User: What is the target?

Reply: It is a methylamine utilization protein from Ahtivirus sagseatwo, possibly just one domain of it.

User: Here is the target sequence: MMQSWKNTPKLQRYIKMDNVKILLLKNGGLTDYLIGRVTELDEEPSVFVEKCYKIQSEDMEPYPCYAKQRDLFLTSDSIFTIVEPNKAVLEMYLDKEKSEPTTE

And here is the starting nanobody: QVQLQESGGGLVQAGGSLRLSCAASGTTLSDYILGWYRQAPGKQREWVAGISSRGTTVYADFVKGRFTISRDNAKNTVFLQMNSLKPEDTAVYYCNRFKEKDDTEALPWGKGTQVTVSS

Where do they meet?

Reply: Numbering sequentially along each chain, the site includes the target's acidic stretch from T39 to P45 and a neighboring patch around F48, D71 and F73. The binder's CDR3 runs along the stretch, while CDR1 and CDR2 cover the patch. All structures and changes in binding here are computed, and none is confirmed by measurement.

User: What does E100→R do in the binder's CDR3?

Reply: Predicted binding is about the same. Either side chain rests against target T39, and binder K99 gains a backbone hydrogen bond to target E43. Reversing the charge brings no clear benefit, so the starting design stays.

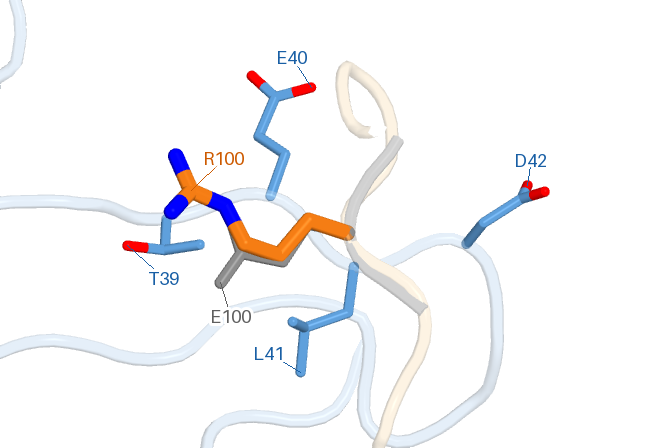
E100→R near target T39, E40, L41 and D42, with the old side chain gray, the new one orange and target residues blue. These views use one predicted model apiece and draw its polar contacts as dashes; only those that persist from model to model count as bonds in the text.

User: What about F98→N, also in CDR3?

Reply: This design is a better predicted binder and becomes the best so far. Phenylalanine lies against target L41, E43 and P45. Asparagine still touches L41 and E43, and adds hydrogen bonds to the backbone of D42, E43 and P45. Its small amide probably satisfies polar loop atoms that a phenyl ring can only cover. Binder I33 also gains contact with target L41, while binder R54 loses its packing against target D71.

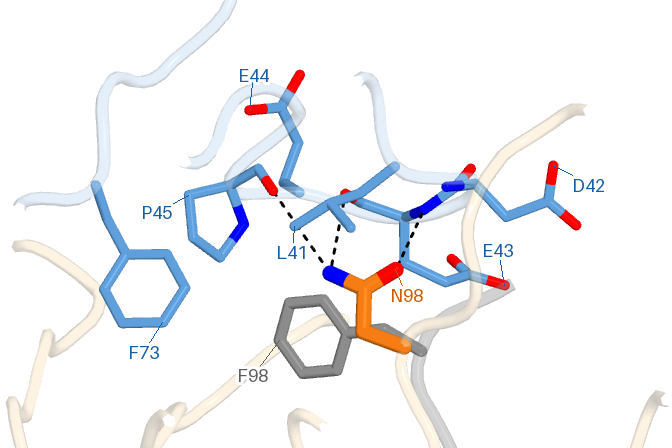
F98→N beside the target loop from L41 to P45, and F73.

User: And V58→I in CDR2?

Reply: It is predicted to strengthen binding and is carried forward with N98. Both residues touch target P45 and F73. The partners are unchanged, but isoleucine's extra carbon may fill the space between these nonpolar rings more snugly.

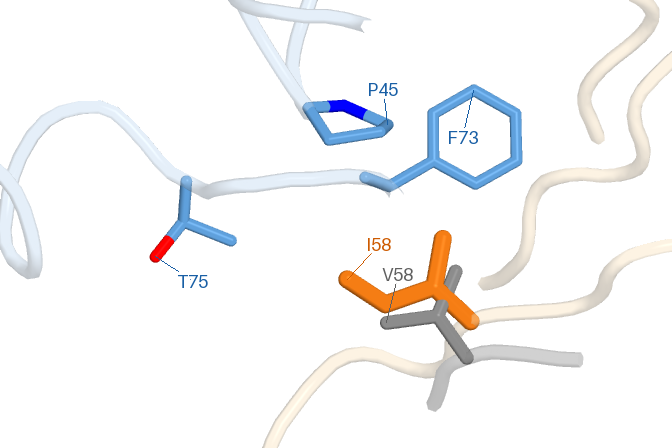
V58→I with target P45, F73 and T75.

User: How does G50→D in CDR2 fare?

Reply: Predicted binding hardly changes, so glycine stays. Glycine has no steady target contact, whereas aspartate reaches target P45 and F73. The cost of placing a charge against nonpolar rings may cancel the added contact.

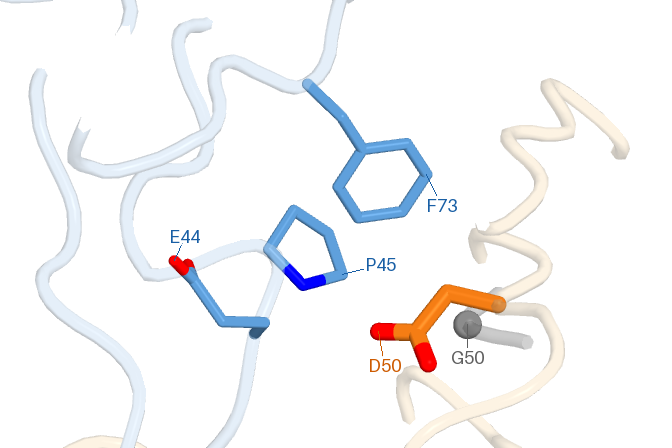
G50→D with target E44, P45 and F73.

User: What happens with S52→L in the same loop?

Reply: It is a much poorer predicted binder and is dropped. Serine sits against target F48 and F73 and hydrogen-bonds to D71. The leucine design cannot be placed reliably on the target, so its contacts are unknown. Losing the hydroxyl and crowding a tight spot are both plausible causes.

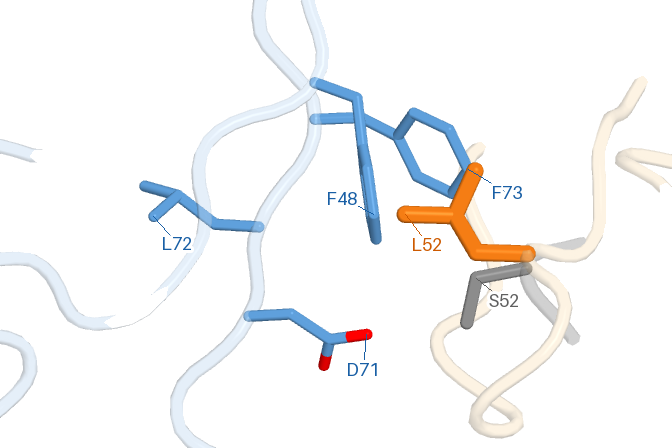
S52→L laid onto the earlier design's pose, with target F48, D71, L72 and F73.

User: What about I33→V in CDR1?

Reply: This replacement is predicted to weaken binding sharply, so isoleucine stays. Isoleucine spans target L41, F48 and F73, but the shorter valine misses F48. Binder R54 also loses its backbone hydrogen bond to target Q69. The hydrophobic patch appears to need isoleucine's full reach.

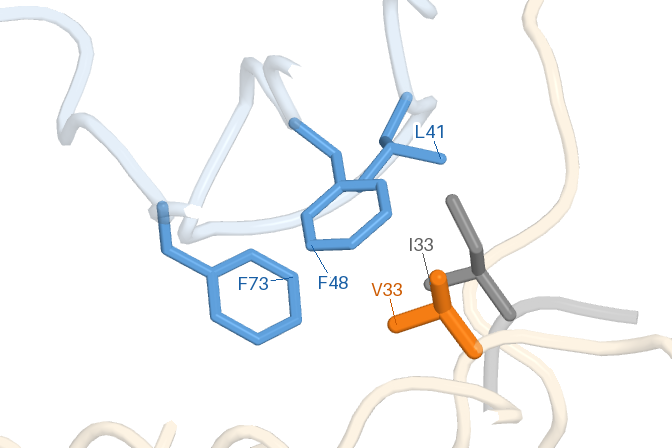
I33→V with target L41, F48 and F73.

User: And N98→H?

Reply: The design is a far poorer predicted binder than the best so far, which keeps N98. In that model, asparagine hydrogen-bonds to the target backbone at D42, E43, E44 and P45. Histidine touches L41, E43 and P45 but retains only the bond to E44. Binder K101 gains a salt bridge to target E40, yet binder Y37, W47 and K101 each lose packing. The ring probably cannot match the amide's bonding geometry.

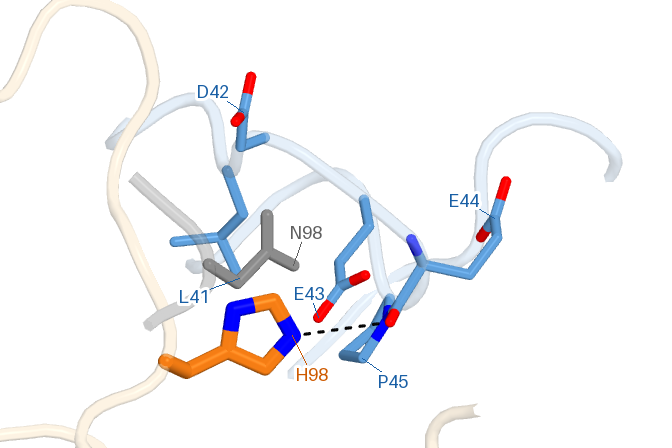
N98→H against the target loop from L41 to P45.

User: What does I58→F do?

Reply: It is predicted to weaken binding, and isoleucine remains. Phenylalanine keeps target P45 and F73 and also reaches T75, but binder W47 loses its own contact with T75. The larger ring seems to intrude on a neighbor, suggesting that a medium-sized side chain fits best.

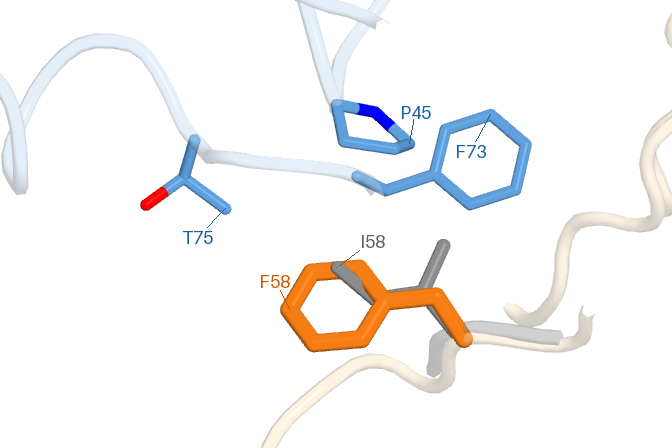
I58→F with target P45, F73 and T75.

User: How about G50→H?

Reply: This is a much poorer predicted binder, so it is set aside. Histidine touches target P45 and F73, where glycine has no steady contact. Meanwhile binder I33 loses target L41, W47 loses T75, and N98 loses its bond to the D42 backbone. Since aspartate is tolerated here, the bulkier ring may be pushing the surfaces apart.

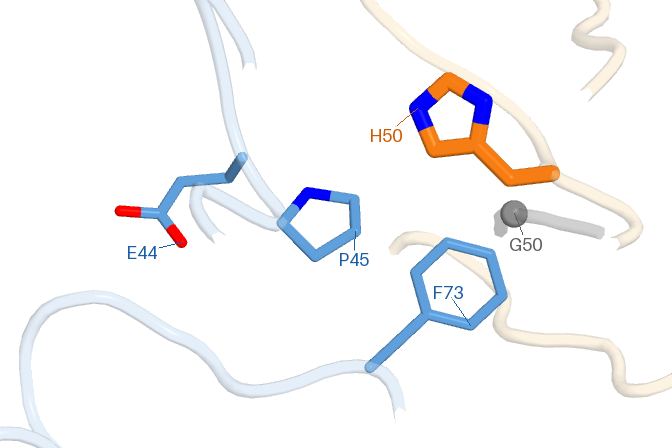
G50→H with target E44, P45 and F73.

User: What about E105→P, further along CDR3?

Reply: It is predicted to weaken binding and is not kept. Neither residue touches the target consistently, so contacts do not explain the result. Proline might restrict the loop to a less suitable shape.

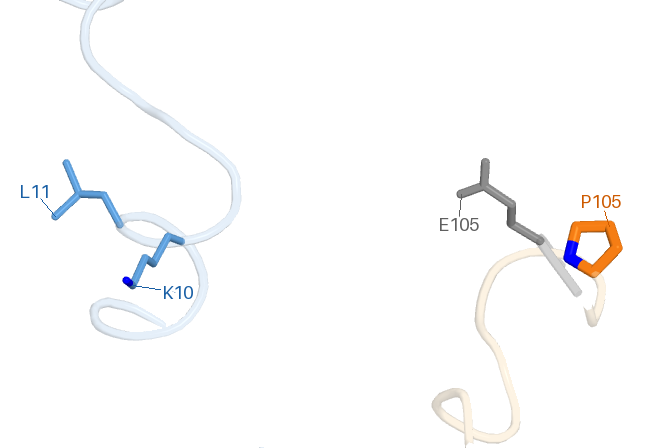
E105→P with target K10 and L11.

User: And E100→P?

Reply: This design is a better predicted binder and becomes the best so far, keeping N98 and I58. Glutamate touches target T39 and, in the preceding best design, forms a salt bridge with target R13. Proline keeps only the T39 contact, so new contacts cannot account for the gain. It may instead steady the backbone between binder K99 and K101, which pair with the backbone of target D42 and E40.

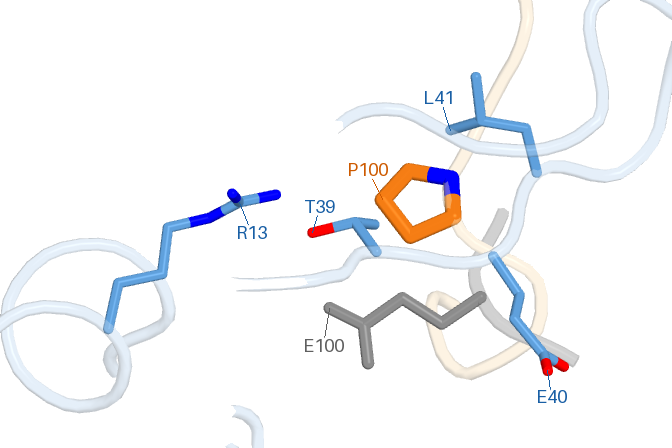
E100→P with target R13, T39, E40 and L41.

User: What does G50→D do with P100 present?

Reply: Predicted binding is again essentially unchanged, and glycine stays. Glycine only grazes target F73, while aspartate meets both P45 and F73. More contact does not necessarily mean a better fit.

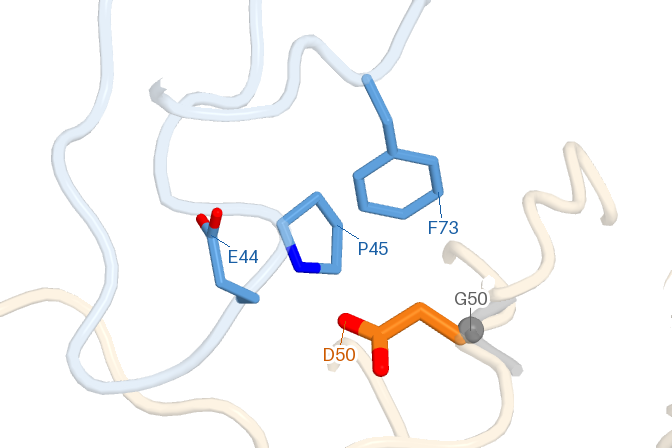
G50→D in the P100 design, with target E44, P45 and F73.

User: How does D31→G in CDR1 fare?

Reply: It is about equally good as a predicted binder and is not adopted. Neither residue has a lasting target contact. Binder W47 loses a hydrogen bond to the target's E44 backbone, at no clear cost.

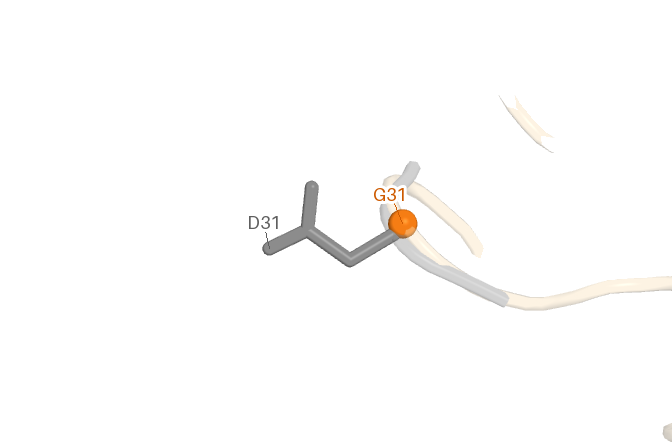
D31→G, with no target residue close enough to be drawn.

User: What about N98→H alongside P100?

Reply: It is a poorer predicted binder, so asparagine stays. Histidine touches target L41, E43 and P45, but of asparagine's backbone bonds it keeps only the one to E43. Binder Y37 loses contact with target E43, and binder W47 loses both its E44 bond and its T75 contact. Again the ring seems a poor substitute for the amide.

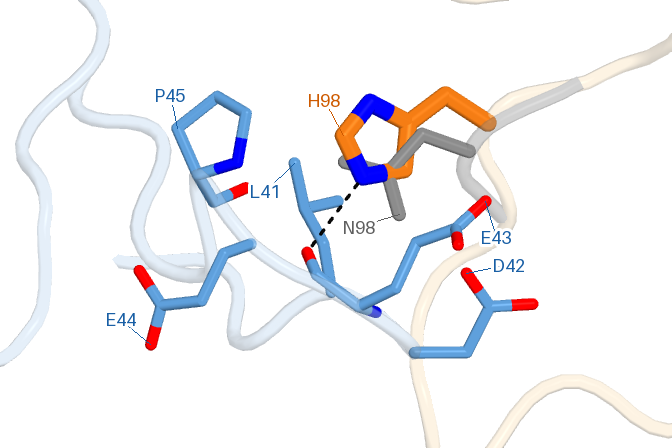
N98→H in the P100 design, against target L41 through P45.

User: And T104→P in CDR3?

Reply: Predicted binding stays about level, and threonine is retained. Neither residue steadily contacts the target. With positions 100 and 105, this suggests that proline's effect depends on exactly where it sits.

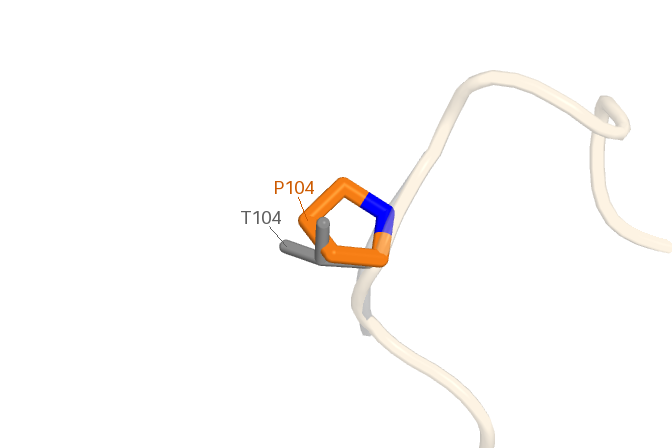
T104→P, with no target residue near enough to be drawn.

User: What happens with N98→K?

Reply: It is predicted to weaken binding and is dropped. Lysine forms a salt bridge with target E43 and touches P45, but loses L41 and keeps only the backbone bond to E44. Binder Y37 gains a hydrogen bond to target E43, while binder W47 loses target E44 and T75. Pairing charges apparently does not repay the loss of asparagine's network.

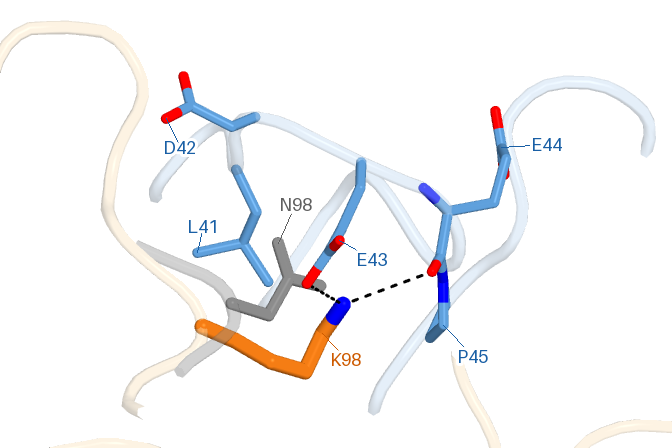
N98→K against the target loop from L41 to P45.

User: Which design is best overall?

Reply: The one with V58→I + F98→N + E100→P. It is a far better predicted binder than the start, with a confidently modelled interface.

Its sequence is: QVQLQESGGGLVQAGGSLRLSCAASGTTLSDYILGWYRQAPGKQREWVAGISSRGTTIYADFVKGRFTISRDNAKNTVFLQMNSLKPEDTAVYYCNRNKPKDDTEALPWGKGTQVTVSS

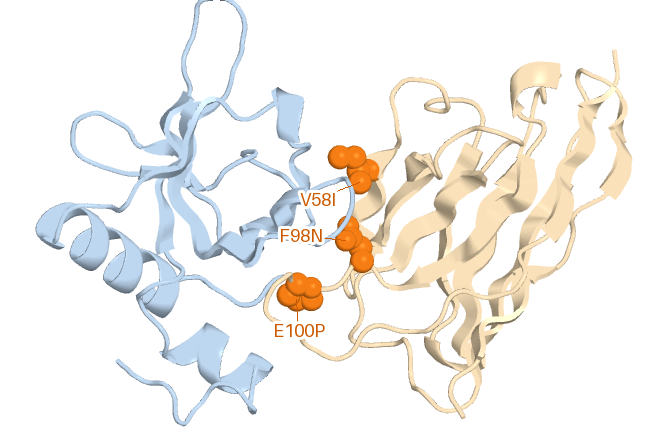
The final complex, with the target pale blue, the binder pale orange and side chains that differ from the start as orange spheres.

User: So what does this target want from a binder?

Reply: The predictions favor a small amide at binder position 98, bonding to the target backbone from D42 to P45, over phenylalanine, histidine or lysine. They favor proline at 100, between the backbone pairings of K99 and K101. Isoleucine suits both 33, against target L41, F48 and F73, and 58, against P45 and F73. Position 52 favors small, polar serine, which joins binder T56 in bonding to target D71, while framework Y37 and W47 support the acidic loop.

The predictions argue against shortening 33, leucine at 52, bulky rings at 50 or 58, and proline at 105. Although the site is acidic, adding positive charge at 98 or 100 brings no predicted gain. Close fit and backbone hydrogen bonds appear to matter more.